The starting design is a 93-residue helical minibinder set against a Methylacidiphilum protein annotated as required for attachment to host cells.

Target sequence: MRLDIIIVADLGQIKAFKVIRDELTAHSHVQLIDDQIIEMGRKKLKDIDTDKQGEFAVVSYPLTGERSVGERHNEKLEIRRKLICELSKIIGQIIKKYNPSAWALSATAEILPRIIENLDQATKKNLIKTIPADLTKIDKTEILQRFGVK

Starting binder sequence: HSPYSDLLQSIMDDIYKDYKKNKDLDDDLLDKLMKLLESNEEFRQEFLNQGSAALEAYDAAEDDDDDDDDDKKEYYAVLYTIYYYAAIRLGLF

Modelled complex:
């Protein structure tokens, strides 16, 4: 079965490529069909990682009650889970729009299982290859090679 | 103690070792795994038992920020990915 759509994702970006086959030359190439930047997610994760007030007791809270360091950690995990859920939603929308007979997905090992878990069964059925790596920044000719398309 | 458990572990270790080196799953090793899963029901049952636990182990490791647990998260994520690869081809989805 031949790949129709390749999606590469990380927490800040989703790229979708259509695999196009030239029947006369027997060569394949990819066309970028979607490229979405998750700008709010990048900003929120960056703010949490560099939040100096999260490492000190917040002055406004000691007088009225305070959030603990554990509460800040749980907030960071919840934001991350929501971003992963948003990635899965966007991926599902792309797959529903193009309805490929076979598609492939890459994302880092730290998020890939949750992305897949969040997809519905109809979307998962045609997902025939996954790569646990962040391929959002590699050249599109290397994408074909990494997914075994010639 | 099952000889199928030892064989499965050896194959999974080889796949994971290659993943750590190349950040990819070796197609030849995956093909070897699939041939055994398709031809040997006891091997398939051992694989499915380990695979059904992999996502739970991944979830447990993900909730922990310890550096040692980051290696465990990666291991179980790769294990889940291999399980997913095989489950599609076995018609479980």
């Amino acid at each position: 079965m031949r790949l129709d759509i390749i999606i590469v994702a990380d927490l800040g970006q989703i790229k979708a490529f259509k695999v196009i086959r030239d029947e006369l030359t027997a060569h394949s190439h990819v066309q970028l069909i979607d490229d979405q930047i998750i700008e709010m997610g990048r900003k929120k994760l960056k703010d949490i990682d560099t939040d100096k007030q999260g490492e000190f007791a917040v002055v406004s809270y000691p007088l009225t009650g305070e959030r603990s360091v554990g509460e800040r950690h749980n907030e960071k995990l919840e934001i991350r889970r929501k971003l992963i859920c948003e990635l899965s939603k966007i991926i599902g929308q792309i797959i529903k729009k193009y309805n490929p007979s076979a598609w492939a997905l890459s994302a880092t090992a730290e998020i890939l299982p949750r992305i897949i878990e969040n997809l519905d069964q109809a979307t998962k059925k045609n997902l025939i290859k996954t790569i646990p790596a962040d391929l959002t920044k590699i050249d599109k000719t290397e994408i074909l090679q990494r997914f075994g398309v010639k | 103690h099952s000889p199928y458990s030892d064989l499965l572990q050896s194959i999974m270790d080889d796949i994971y070792k290659d993943y750590k080196k190349n950040k990819d799953l070796d197609d030849d090793l995956l093909d070897k795994l699939m041939k055994l899963l398709e031809s040997n029901e006891e091997f398939r049952q051992e694989f499915l038992n380990q695979g059904s636990a992999a996502l739970e182990a991944y979830d447990a490791a993900e909730d922990d920020d310890d550096d040692d647990d980051d290696d465990k998260k990666e291991y179980y994520a790769v294990l889940y990915t291999i399980y997913y690869y095989a489950a599609i081809r076995l018609g479980l989805f």

Binder helix 4 lays A77, Y80 and Y84 along a largely nonpolar stretch of the target that includes A109, P113, I116 and L127. From helix 3, Y58 rests on target P113, while D59, E62 and D63 form salt bridges with target R114 and R81. Binder Y19 and L25 meet target P132. Nothing here was made or tested, so all structures and binding effects are predictions.

The first step, E62→I, removes the helix 3 glutamate that pairs with target R114. Predicted affinity falls relative to the starting design. The variant cannot be placed on the target with confidence, plausibly because isoleucine offers the arginine no opposite charge.

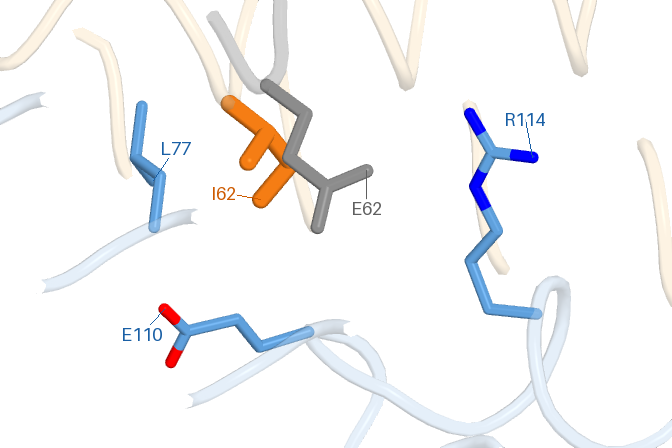
E62→I beside target L77, E110 and R114, with the old side chain gray, the new one orange and target residues blue. Dashes in these pictures mark polar contacts in a single prediction; the description keeps to bonds found in a majority of the models.

Next comes N22→P/I88→H. N22 in helix 1 only brushes target R146, and I88 in helix 4 grazes target L127. Given this pair, the binder is predicted to bind less well. Its position becomes uncertain. Proline may disturb the helix, or histidine may be too polar beside leucine, but the effects cannot be separated.

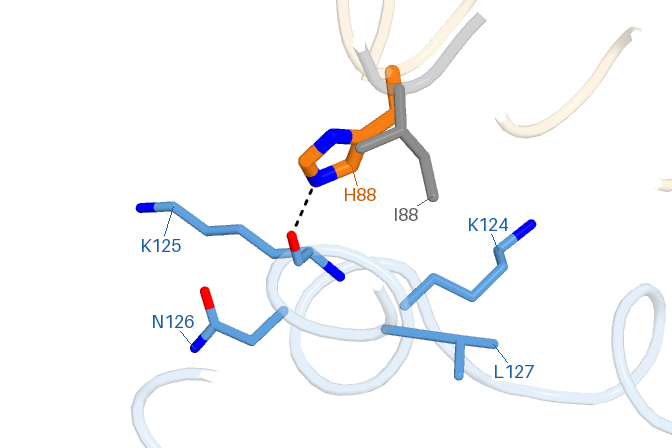
I88→H with target K124, K125, N126 and L127.

In S52→Q/T81→I, the helix 3 serine has no lasting target contact, and the helix 4 threonine lightly touches target L112, T130 and P132. One would expect this variant to bind more tightly than the best design so far, and both replacements are kept. Q52 stays clear of the target, while I81 settles against L112 and P132. Binder E62 also gains a salt bridge to target R81, and binder K73 reaches target E110. A better nonpolar fit at binder position 81 is a reasonable explanation, though neither replacement is tried alone.

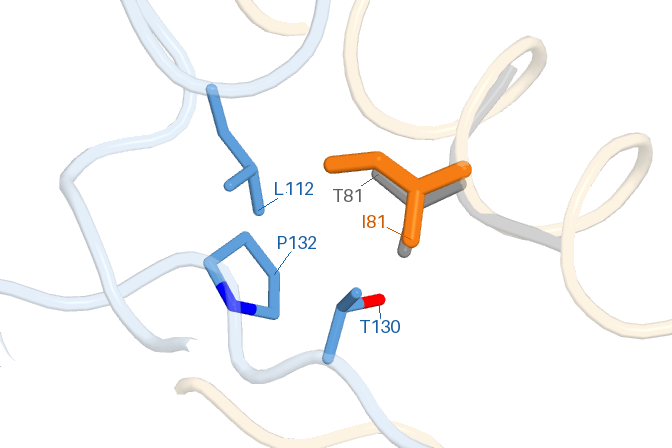
T81→I with target L112, T130 and P132.

R89→W replaces a helix 4 arginine that skims target I128. The prediction is a worse binder. The tryptophan finds no stable partner, and contacts slip elsewhere, including the hydrogen bond from binder Y19 to the backbone of target P132. The bulky ring may shift the binder without adding anything to the interface.

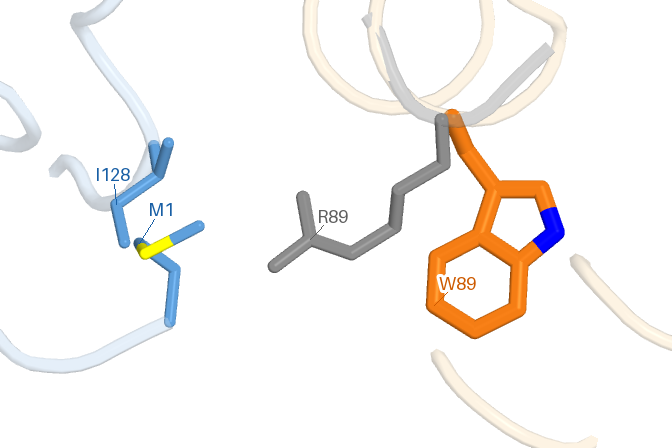
R89→W with target M1 and I128.

Y19→L alters the helix 1 tyrosine that lies against target P132 and hydrogen-bonds to its backbone. Under this replacement, computed affinity drops sharply. No reliable binding arrangement emerges. Leucine lacks both the hydroxyl and the flat ring that stacks well on proline, and either loss could matter.

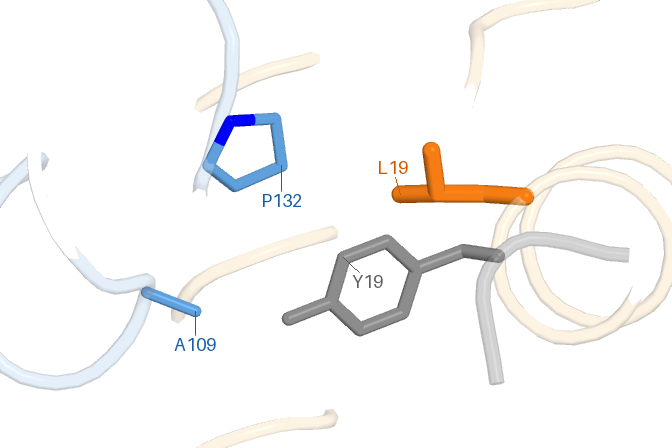
Y19→L with target A109 and P132.

E62→R reverses the charge of a residue that now touches target L77 and bridges to target R81 and R114. Predicted affinity is diminished. The new arginine makes only glancing contact with target L77 and I84. The salt bridges are gone, and the neighboring target arginines probably repel it.

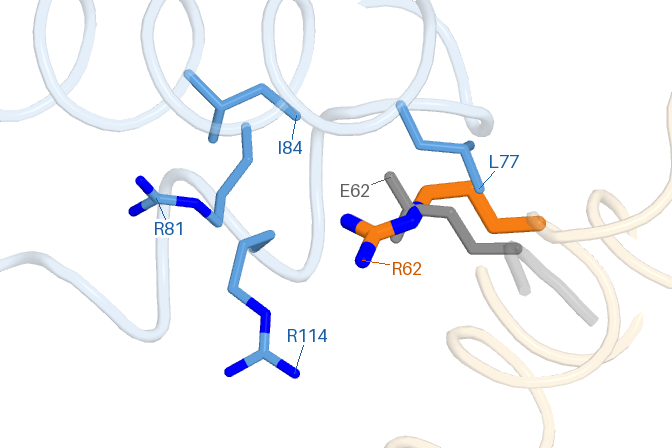
E62→R with target L77, R81, I84 and R114.

A77→T enlarges a helix 4 alanine that fits against target A109 and P113. With threonine here, the binder is expected to bind far worse. The model no longer settles on a dependable placement, which suggests that the helix approaches too closely to admit a branched side chain.

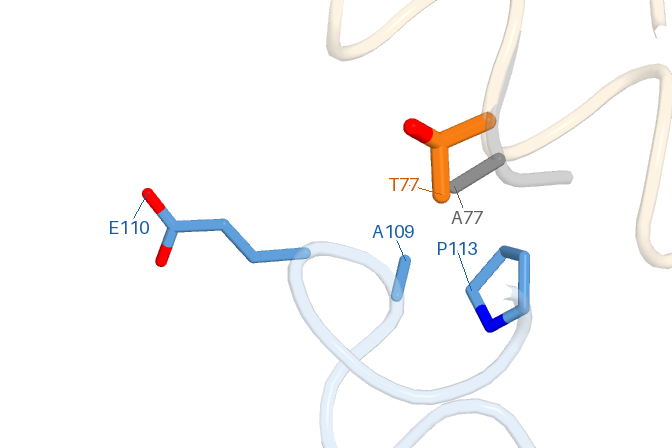
A77→T with target A109, E110 and P113.

Y84→F removes the hydroxyl from a helix 4 tyrosine that contacts target I116, K124 and L127 and hydrogen-bonds to the K124 backbone. One would expect much tighter binding from this variant, which becomes the best design so far. Phenylalanine keeps the same neighbors without the hydrogen bond. Binder I81 shifts from target P132 to P113, and binder Y19 loses its backbone bond to P132. The mostly nonpolar site may prefer a plain ring, since burying a hydroxyl costs its bonds to water, but the contacts do not explain so large a gain.

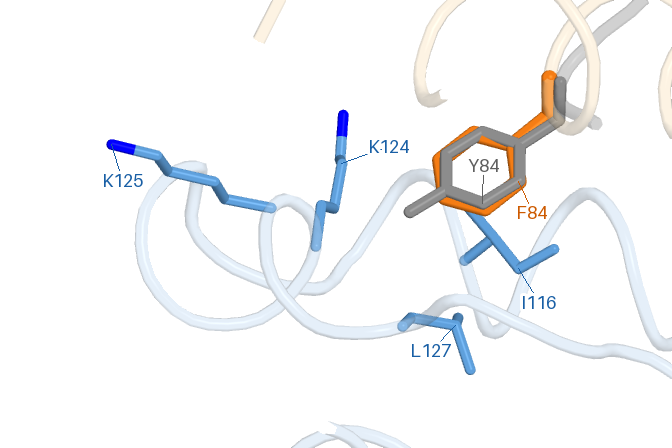
Y84→F with target I116, K124, K125 and L127.

The next step is Y58→W/R89→F. Y58 lies against target E110 and P113 and hydrogen-bonds to the E110 backbone, while R89 now makes no consistent contact. The result is predicted to be a much worse binder, with no trustworthy position on the target. Tryptophan may fit poorly in the tyrosine's place, but an aromatic residue at position 89 has already fared badly alone, so either could be responsible.

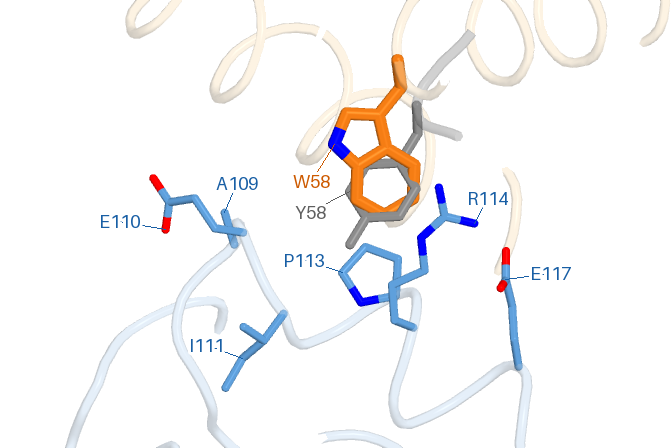
Y58→W with target A109, E110, I111, P113, R114 and E117.

F93→W enlarges the binder's C-terminal residue, which leans on target Q121 and K124. Under this replacement, modelled affinity moves steeply downward. Tryptophan keeps both neighbors and adds target K125, while binder I88 loses its contact with that lysine. The larger ring may displace the end of helix 4, though this exchange hardly accounts for the size of the loss.

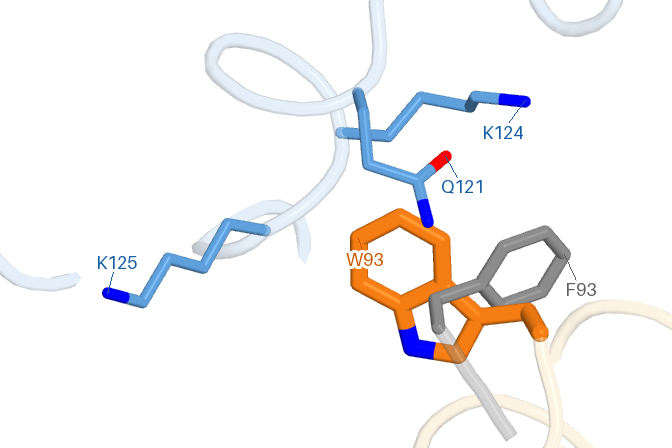
F93→W with target Q121, K124 and K125, the old binder overlaid on the new pose.

F84→V shrinks the side chain seated among target I116, K124 and L127. Predicted affinity is greatly reduced. Valine reaches only I116, and binder Y80 and I88 lose contact with target E117 and K125, respectively. Nonpolar character alone seems insufficient here, as the site appears to need the reach of a ring.

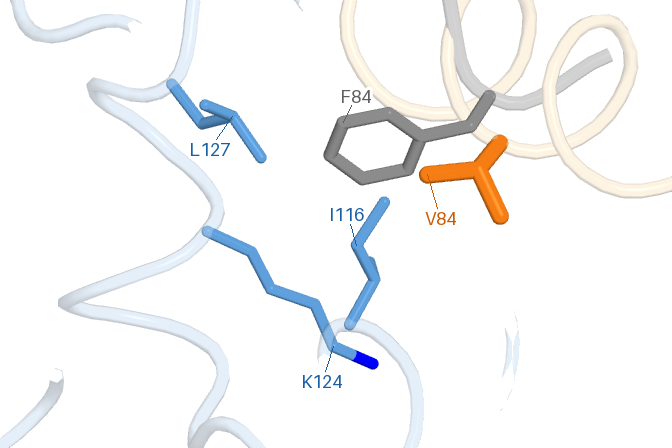
F84→V with target I116, K124 and L127.

Y19→L is now tried on the design carrying F84, where the tyrosine still rests on target P132 but has no hydrogen bond to it. Given leucine, this binder is predicted to bind much less well. Its placement is again unresolved. With the hydrogen bond already absent, the result points to the ring against proline as the important feature.

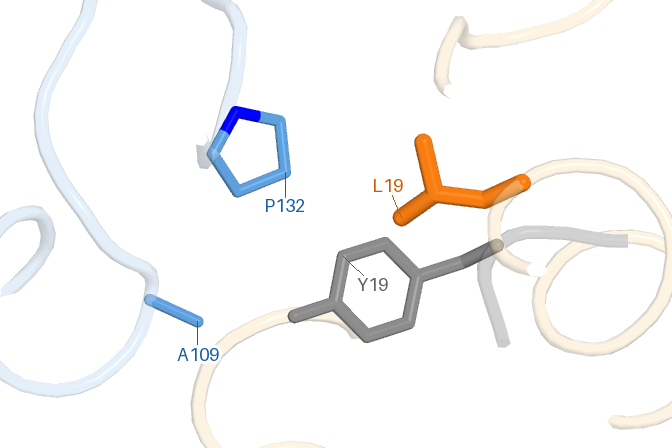
Y19→L in the F84 design, with target A109 and P132.

E62→L replaces the glutamate while it is paired with target R114. One would expect far weaker binding than with the best design so far. Leucine merely grazes target L77, E110 and R114. Binder Y80 and I81 regain contact with target I116 and P132, respectively, but this apparently cannot make up for the lost charge.

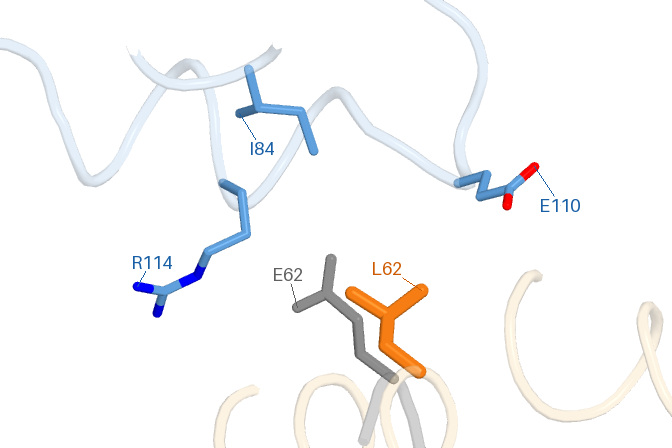
E62→L with target I84, E110 and R114.

A77→G/Y85→E changes two helix 4 positions. The alanine sits against target A109 and P113, and the tyrosine has no persistent target contact. The prediction is a better binder, and both replacements are carried forward. G77 touches the alanine's former neighbors only lightly. E85 lies against target T130 in a strand and hydrogen-bonds to its side chain and backbone, while binder F84 trades target K124 for T130. The new bonds may help, and glycine may let the helix sit closer, but neither effect is isolated.

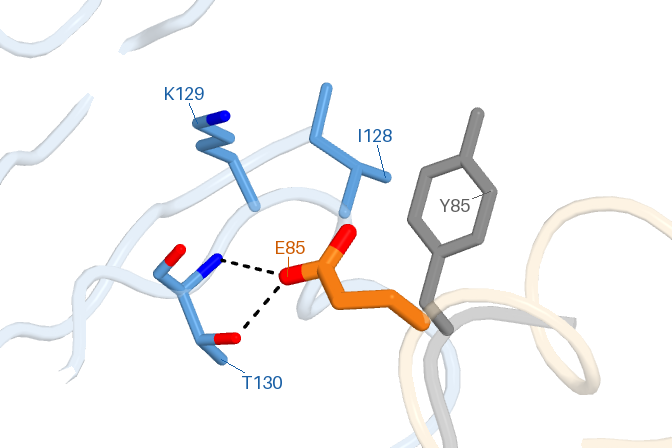
Y85→E with target I128, K129 and T130.

In G51→K/E62→A, the helix 3 glycine makes no sustained target contact, and the glutamate now rests on target L77 without a steady salt bridge. Under this pair, computed affinity declines. Neither new residue engages the target, and binder D27 loses its salt bridge to target K129. Removing an acid near the target's arginines would fit the earlier results at position 62, although the lysine may also contribute.

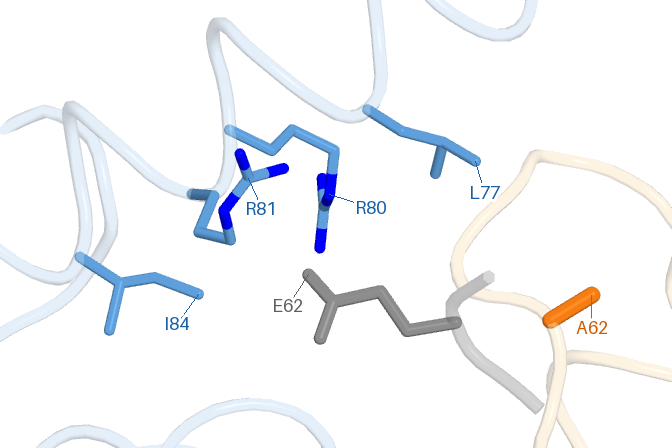
E62→A with target L77, R80, R81 and I84.

The best design overall carries S52→Q/A77→G/T81→I/Y84→F/Y85→E. It is predicted to bind far better than the starting design, and its interface is modelled with confidence.

Final binder sequence: HSPYSDLLQSIMDDIYKDYKKNKDLDDDLLDKLMKLLESNEEFRQEFLNQGQAALEAYDAAEDDDDDDDDDKKEYYGVLYIIYFEAAIRLGLF

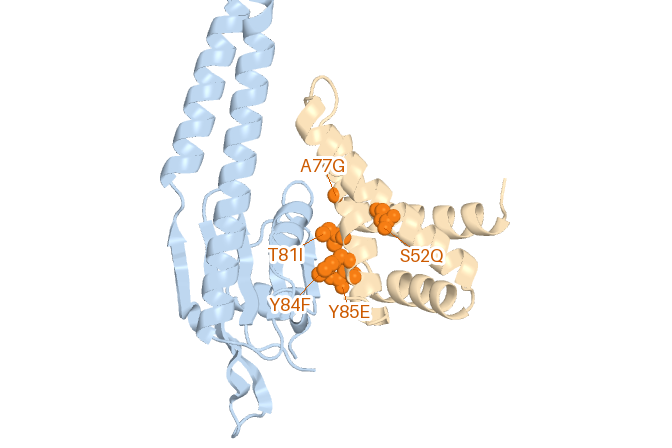
The final complex, with the target pale blue, the binder pale orange and side chains that differ from the start as orange spheres.

For this target, the predictions favor a close nonpolar fit along binder helix 4, bordered by polar contacts. The clearest preference is for phenylalanine at position 84, against target I116 and L127, over tyrosine or valine. Position 77 appears to need a very small residue. Isoleucine at 81, against target L112 and P113, and glutamate at 85, bonded to target T130, are favored with less certainty because each arrived with another replacement.

Elsewhere, the predictions support keeping binder Y19 on target P132 and, more tentatively, Y58 on target P113. Helix 3 is best left acidic, with D59, E62 and D63 near target R114 and R81. The changes to avoid are a nonpolar or positive residue at binder position 62, leucine at 19, threonine at 77, and tryptophan at 89 or 93.